A binder for this site must cover exposed hydrophobic side chains while accommodating the acidic and basic residues around them. The surface, formed by helices and a proline-rich tail, belongs to an alkyl sulfatase C-terminal domain-containing protein from Planctomycetota, and the binder is a nanobody. All structures and outcomes here are computed predictions, untested by experiment.

Target sequence: MASPAPADFTAILARMIALIDTKLSPVQREKLATAMPSIQWEFPDVDTKLCLAASNDALRVAEPVDHPPFVVRMARSTLEDAAFGRRSLGAAFLAGRIHVRGMNPLRLREFIMLVDPLLESYREAYLESASPPSAPVS

Starting nanobody: QVQLQESGGGLVQAGGSLRLSCAASGSIGELDIMGWYRQAPGKEREFVAAIMSSGKTFYADSVKGRFTISRDNAKNTVYLQMNSLKPEDTAVYYCAVISFYGGLKRYWGQGTQVTVSS

Here is the predicted structure of the unmutated complex.
């Protein structure tokens, strides 16, 4: 069975962002937008990048840029392990599996607030996604 | 490799109940997620319900309150109790396992037909 195509994972990430937006209060959204108006997520193992753009009005998908001010980079499996409870994001970070550029104390506080809504939203987006049945036929 | 065997589908009148079962065998781990998807004619496959080995459950909005998912970890079997069935629940129901063994793969059963007559 082949690895999921990048477009499939990108669709899951886009859905995740929409679901996060439904889980934040207006105050939480404002604080997030102030601290990190953009978060670039990078998954080099599956050659996928996606930007979460935060404003007072909404969280949106935006195009990735070459030199983003705030980057979170990890393997797809690292995100999925955390979302489904196999290994926490904290443990993955301490093990050197998550790389962050552009962190500061304000961003750290609001990023910590984002973690649970993000993982919950990824679980939902992943479960909503569907693939055709695939099995060897002999 | 994971093999899935569904059972329990059939024809039922609106308002009725059915219970689906799916037994998983093969290379499965303790953290696997088991669940159900469905595909109605002419529509895309959609998520119905899932349950983690911890017992945590997830439901599509369209089935909340009417469907209950459960699992027997010792038998690697997942169950879907479907109550208050409606004609729009008519679909082929697919058992699914999301396995962490081998890198988080989704495995599908062959499907079982559920038909709800009005």
């Amino acid at each position: 069975m082949a690895s999921p195509a990048p477009a499939d994972f990108t669709a899951i990430l886009a859905r995740m962002i929409a679901l996060i937006d439904t889980k934040l209060s207006p105050v939480q959204r404002e604080k997030l937008a102030t601290a990190m108006p953009s978060i670039q997520w990078e998954f080099p193992d599956v050659d996928t990048k996606l930007c979460l753009a935060a404003s007072n009005d909404a969280l949106r998908v935006a195009e990735p840029v070459d030199h983003p001010p705030f980057v979170v980079r990890m393997a797809r499996s690292t995100l999925e392990d955390a979302a489904f409870g196999r290994r926490s994001l904290g443990a993955a970070f301490l093990a050197g599996r998550i790389h962050v550029r552009g962190m500061n104390p304000l961003r750290l506080r609001e990023f910590i607030m984002l973690v649970d809504p993000l993982l919950e939203s990824y679980r939902e987006a992943y479960l909503e996604s569907a693939s055709p049945p695939s099995a060897p036929v002999s | 490799q994971v093999q899935l065997q569904e059972s329990g589908g059939g024809l039922v009148q609106a308002g009725g109940s059915l219970r689906l079962s799916c037994a998983a065998s093969g290379s499965i781990g303790e953290l696997d997620i088991m669940g159900w998807y469905r595909q109605a004619p002419g529509k895309e496959r959609e998520f119905v319900a899932a349950i983690m080995s911890s017992g945590k459950t997830f439901y599509a909005d369209s089935v909340k309150g009417r469907f209950t998912i459960s699992r027997d970890n010792a038998k690697n079997t997942v169950y879907l109790q479907m109550n208050s069935l409606k004609p729009e629940d008519t679909a082929v129901y697919y058992c699914a396992v999301i396995s962490f063994y081998g890198g988080l793969k989704r495995y599908w059963g062959q499907g079982t037909q559920v038909t709800v007559s009005s």

Numbering is sequential along each chain and follows no antibody scheme. Replacements are always in the binder, and each round is built on and compared with the current lead, the best design so far.

## Round 1: K56L+K105R

With K56L+K105R, predicted binding comes out weaker than for the starting design. In the binder, K56 of CDR2 lies near the like charge of target R123, while K105 of CDR3 makes no consistent contact. Removing a repulsion might seem helpful, but the variant cannot be placed reliably, so contacts do not explain the loss. Both lysines stay.

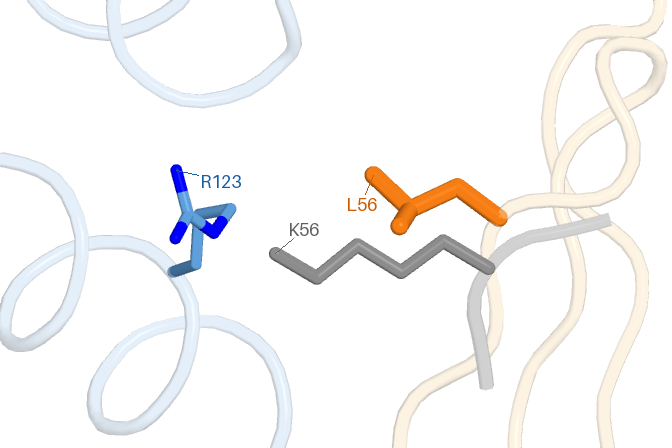
K56L beside target R123, with the old side chain gray, the new one orange and target residues blue. Dashes in these pictures mark polar contacts in a single prediction; only those that persist from model to model count as bonds in the text.

## Round 2: E30D+F58Y

Upon E30D+F58Y, the complex is predicted to form far more readily. In CDR2, F58 rests against target R123 and L127. Tyrosine keeps that packing, extends it to target E124 and hydrogen-bonds to target E120 and R123. The binder shifts, its K56 forming a salt bridge with target E120 as its L31 leaves target R86.

Position 30 in CDR1 has no consistent contact before or after, so the new hydroxyl, well suited to charged neighbors, is the likelier cause, although it is not tested alone. This variant becomes the current lead.

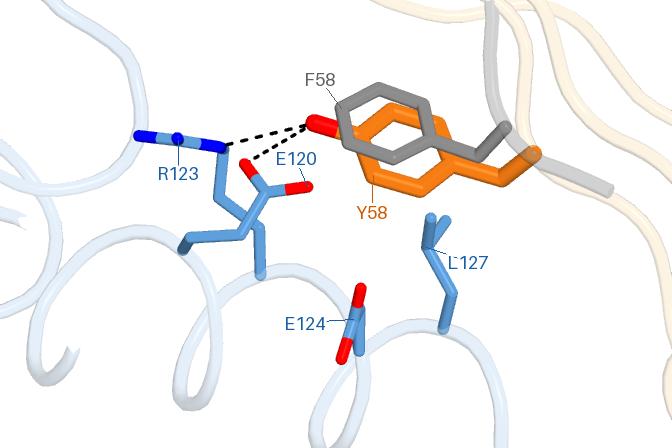
F58Y with target E120, R123, E124 and L127.

## Round 3: A50Q+M52V

In the A50Q+M52V variant, the modelled interaction is greatly weakened. Within CDR2, A50 sits against target L127 and M52 grazes target R123. Glutamine may be too large for alanine's space, but no dependable pose supports this. The pair is dropped.

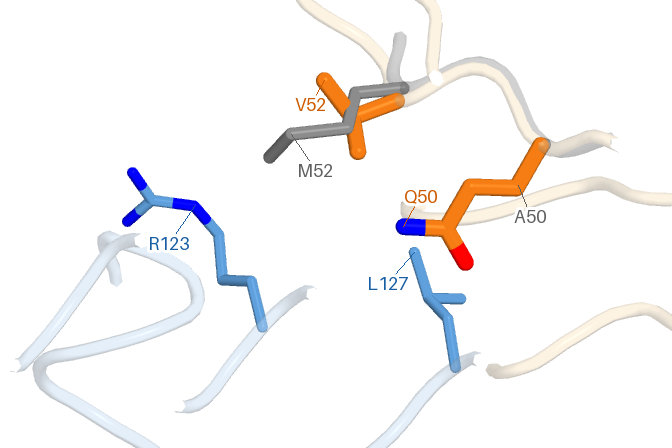
A50Q+M52V laid onto the earlier pose, with target R123 and L127.

## Round 4: K56L+L104Q

The model suggests that K56L+L104Q leaves affinity much lower than before. Leucine cannot keep the salt bridge from binder K56 to target E120, and glutamine displaces a CDR3 leucine that touches target E80, F84 and Y126. The new arrangement is uncertain, and the current lead stands.

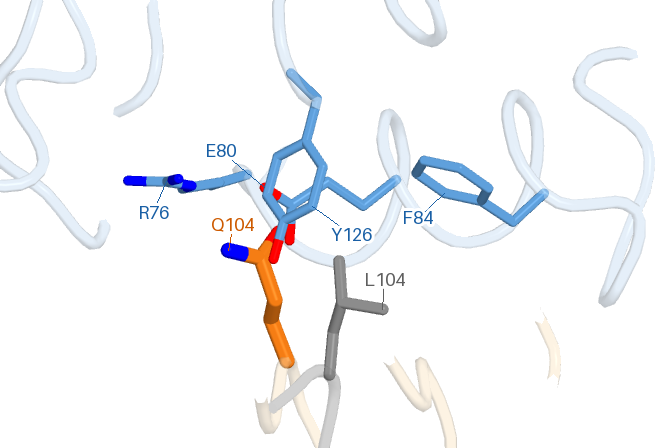
L104Q laid onto the earlier pose, with target R76, E80, F84 and Y126.

## Round 5: Y58L+F100L

Y58L+F100L is predicted to be strongly affinity-reducing. Binder L58 still meets target E124 and L127 but lacks tyrosine's hydrogen bonds to target E120 and R123. In CDR3, L100 retains phenylalanine's contacts with target F84 and R86 and adds a backbone hydrogen bond to the latter. The visible losses therefore point to position 58. Neither replacement is kept.

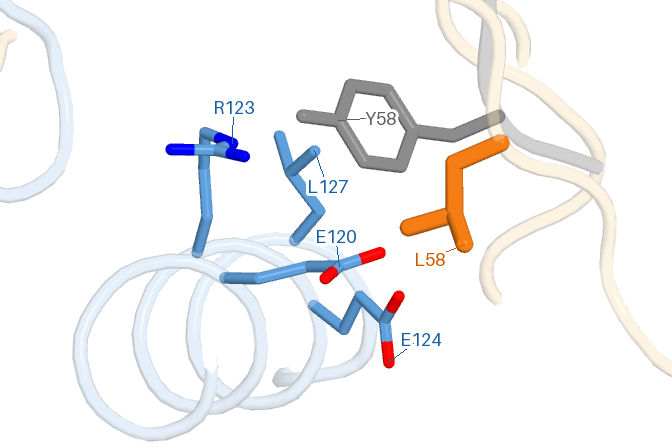
Y58L with target E120, R123, E124 and L127.

## Round 6: M52L+L104E

M52L+L104E, when placed in the current lead, shifts predicted binding favorably. Where binder M52 only brushes target R123, L52 settles against target F84. Binder E104 gives up leucine's packing with target E80 and F84 but stays against target Y126 and hydrogen-bonds to it, at the price of lying near the negative E80.

The pose adjusts: binder I33 and F100 reach target Y126, binder R106 leaves it, and F100 trades target R86 for E80. Better enclosure of the target's aromatic rings plausibly outweighs the repulsion. Both replacements are carried forward.

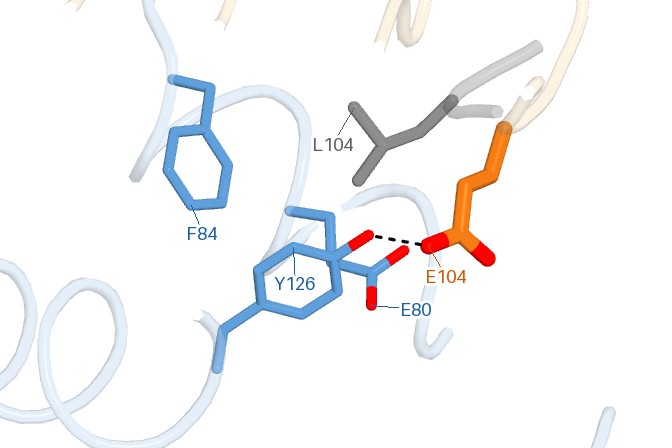
L104E with target E80, F84 and Y126.

## Round 7: I98L+Y101T

With I98L+Y101T, computed binding comes out weaker than for the current lead. In CDR3, I98 lies against target Y126 and Y101 against target R86, and both contacts fade after replacement. Altered branching and a shorter side chain probably loosen the fit. The pair is set aside.

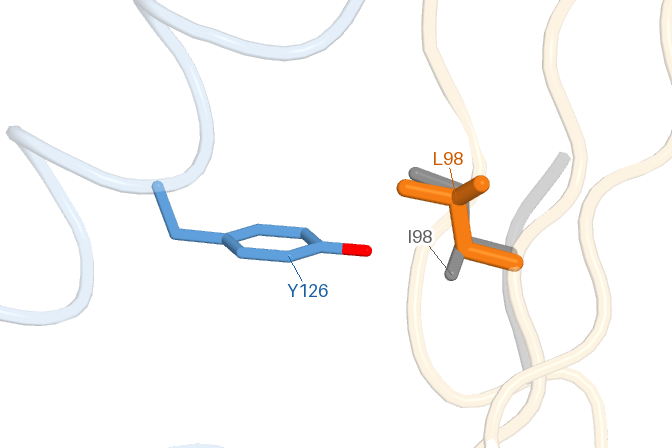
I98L with target Y126.

## Round 8: L52R+E104D

Upon L52R+E104D, the complex is expected to form far less readily. Binder R52 still touches target F84 and hydrogen-bonds to its backbone, but brings positive charge near target R123. The shorter binder D104 keeps the hydrogen bond to target Y126 without the packing. As the pose moves, salt bridges from binder D32 to target R86 and binder K56 to target E120 break. The current lead stays.

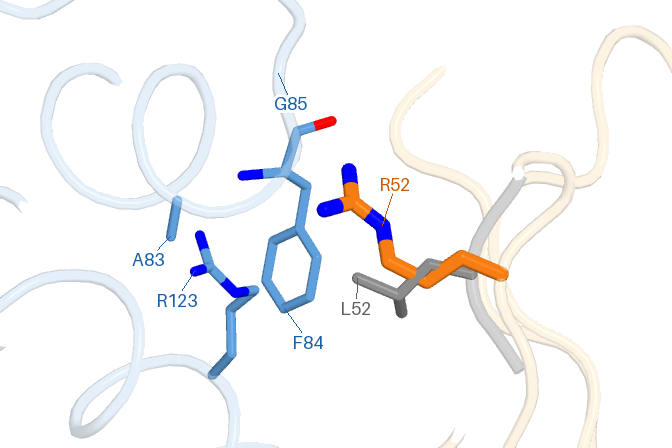
L52R with target A83, F84, G85 and R123.

## Round 9: Y58V+F100Y

In the Y58V+F100Y variant, the predicted interaction is sharply weakened. Binder V58 loses tyrosine's contacts with target E120 and R123, much as leucine does. Binder Y100 hydrogen-bonds to target Y126 and touches target R86, but abandons phenylalanine's packing across target E80, F84 and Y126. Either loss could matter, and neither replacement is kept.

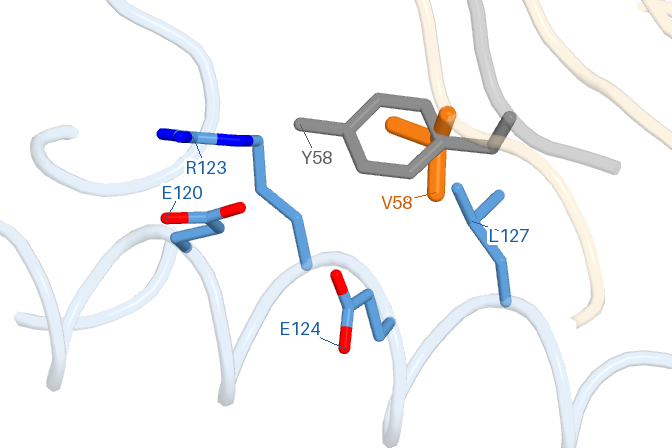
Y58V with target E120, R123, E124 and L127.

## Round 10: Y101G+E104Y

The model suggests that Y101G+E104Y leaves affinity far lower. Glycine removes the ring resting on target R86 and may loosen CDR3, while tyrosine puts bulk where glutamate bonds to target Y126. Without a trustworthy pose, these explanations remain conjecture. The variant is discarded.

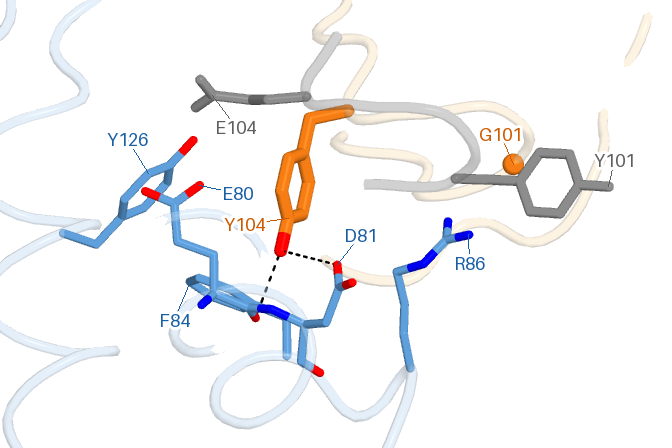
Y101G+E104Y with target E80, D81, F84, R86 and Y126.

## Round 11: D32T+R106Q

D32T+R106Q is predicted to be roughly affinity-neutral. In CDR1, T32 forfeits the salt bridge to target R86, which binder L31 now touches. In CDR3, Q106 removes a positive charge near target R76, contacts target P4 and hydrogen-bonds to target Y126. Gains and losses may cancel, and the current lead is retained.

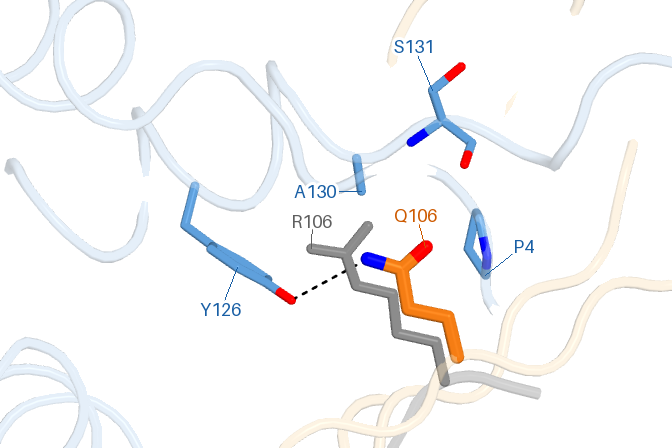
R106Q with target P4, Y126, A130 and S131.

## Round 12: F100L+Y101F

F100L+Y101F, placed in the current lead, shifts modelled binding very unfavorably. Binder F101 preserves the contact with target R86, whereas binder L100 reaches target F84 but no longer E80 or Y126. This suggests that a broad ring is needed to span the patch, though the hydroxyl lost at 101 may also count. Both replacements are dropped.

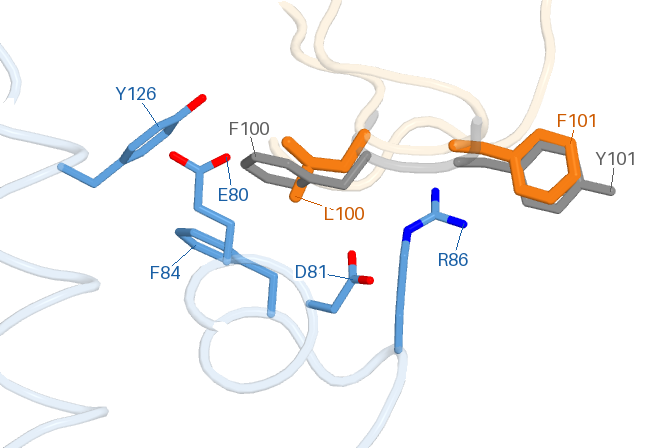
F100L+Y101F with target E80, D81, F84, R86 and Y126.

## Round 13: F100Y+E104S

With F100Y+E104S, predicted binding comes out much weaker. Both original side chains lie against target Y126. An added hydroxyl may displace the ring, as round 9 suggests, and serine may be too short to stand in for glutamate. No reliable pose is available to check either idea, and the current lead holds.

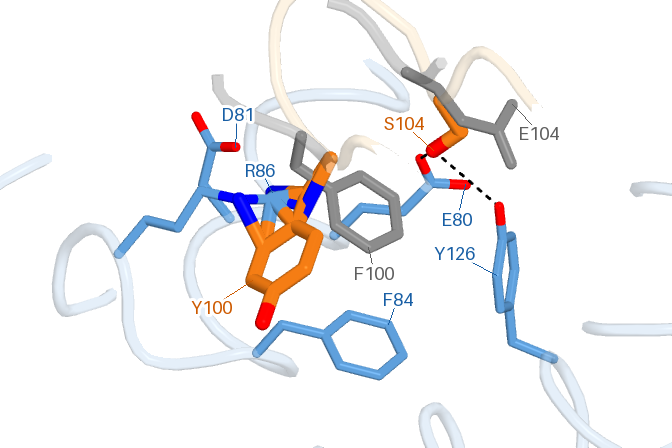
F100Y+E104S with target E80, D81, F84, R86 and Y126.

## Round 14: K56Y+Y101Q

Upon K56Y+Y101Q, the modelled complex forms far less readily. The binder loses both the charge that pairs with target E120 and the ring that meets target R86. Where the new side chains would sit is unresolved, and neither is adopted.

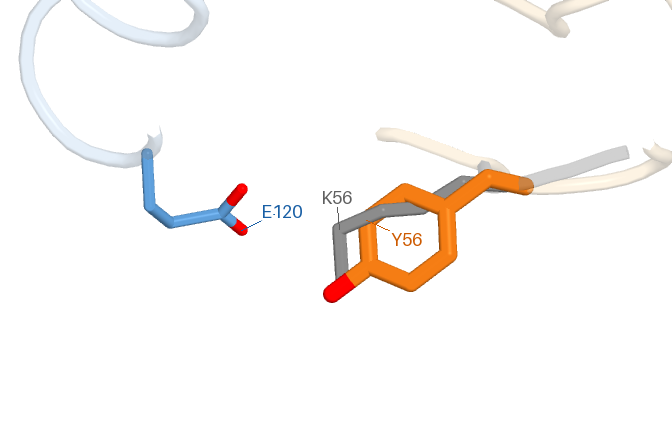
K56Y laid onto the earlier pose, with target E120.

## Round 15: E104Q+R106D

In the E104Q+R106D variant, the computed interaction is greatly weakened. Binder Q104 hydrogen-bonds to target Y126 but no longer packs against it. Reversing the charge at binder 106 might attract target R76, yet D106 merely grazes target M1. The binder shifts, pulling its I33 and I98 off target Y126 and breaking the salt bridge to target R86. These losses probably outweigh new contacts elsewhere. The current lead remains.

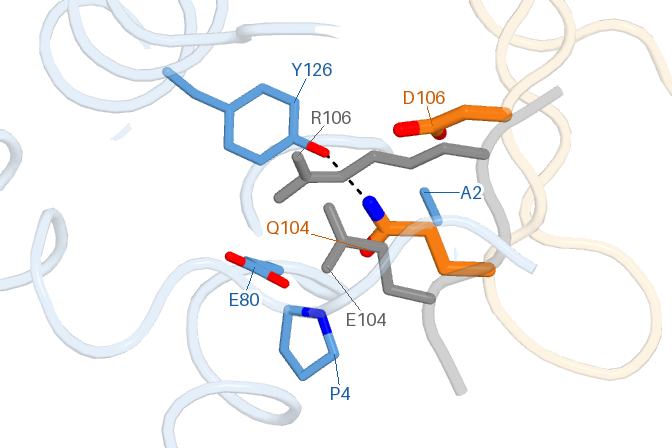
E104Q+R106D with target A2, P4, E80 and Y126.

## Round 16: I33V+L52G

The model suggests that I33V+L52G leaves affinity much lower. In CDR1, I33 spans target F84, Y126 and L127, but valine reaches only F84, and binder G52 loses leucine's contact with that ring. In the shifted pose, binder K56 and Y58 release target E120, although binder E104 gains a salt bridge with target R76. The missing hydrophobic bulk seems to help position the binder. The pair is rejected.

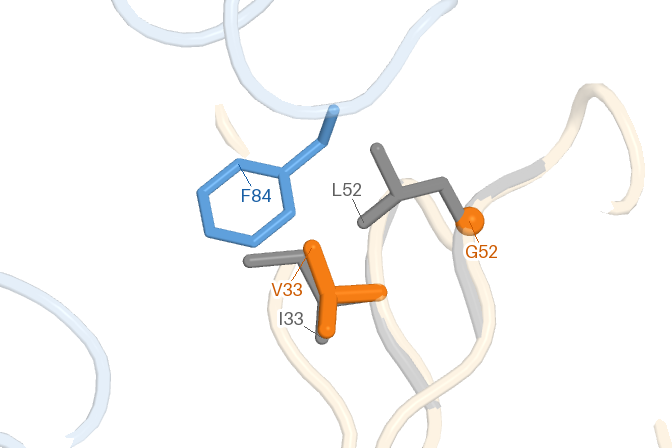
I33V+L52G with target F84, the old binder laid onto the new pose.

## Round 17: Y101L+R106D

Y101L+R106D is predicted to be strongly affinity-reducing. It removes the ring beside target R86 and repeats the charge reversal near target R76. The variant has no well-defined pose, so the cause remains open, and it is not kept.

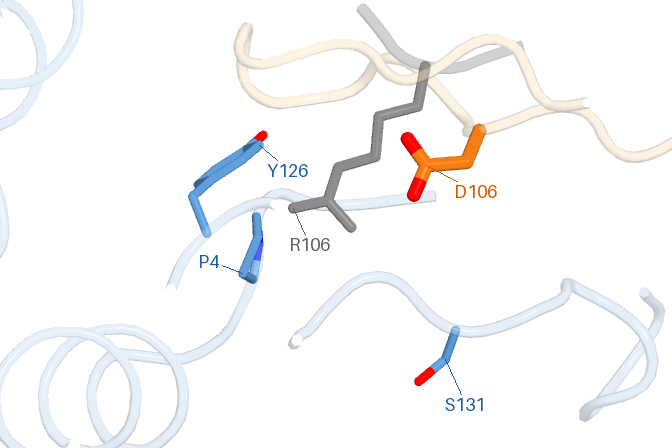
R106D with target P4, Y126 and S131.

## What the target favors

The best design overall carries E30D+M52L+F58Y+L104E and is predicted to bind far better than the starting nanobody.

Final sequence: QVQLQESGGGLVQAGGSLRLSCAASGSIGDLDIMGWYRQAPGKEREFVAAILSSGKTYYADSVKGRFTISRDNAKNTVYLQMNSLKPEDTAVYYCAVISFYGGEKRYWGQGTQVTVSS

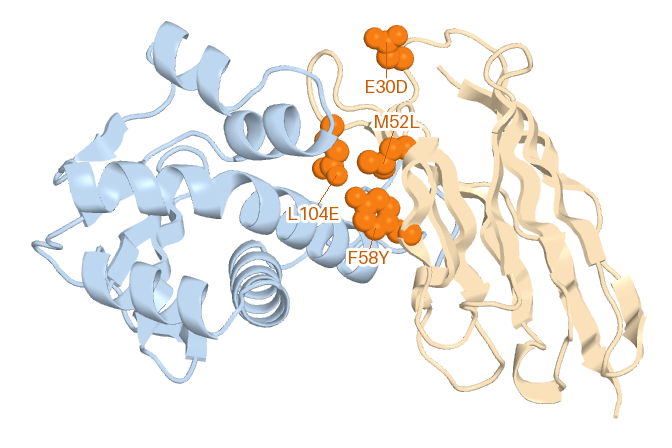
The whole final complex, with the target pale blue, the binder pale orange and side chains that differ from the start as orange spheres.

Because replacements come in pairs, preferences at single positions are inferences. The predictions favor close hydrophobic cover of target F84, Y126 and L127, supplied in the binder by aliphatic I33, L52 and I98, small A50 and aromatic F100. Binder framework residues Y37, R45, F47, Y94 and W108, never varied, hold target L127 and the tail beyond it.

Around this core, the predictions favor side chains that both pack and hydrogen-bond: binder Y58 at target E120, and binder E104 at target Y126. They also favor a positive charge at binder 56, facing target E120, and tyrosine at binder 101 against target R86. Binder D30 and D32 pair with that arginine in the final model, although D32T is tolerated alongside R106Q.

The changes to avoid in the binder, on these predictions, are removing the rings at 58, 100 or 101, adding a hydroxyl at 100, shrinking 33, 52 or 104, neutralizing 56, and placing arginine at 52 or aspartate at 106.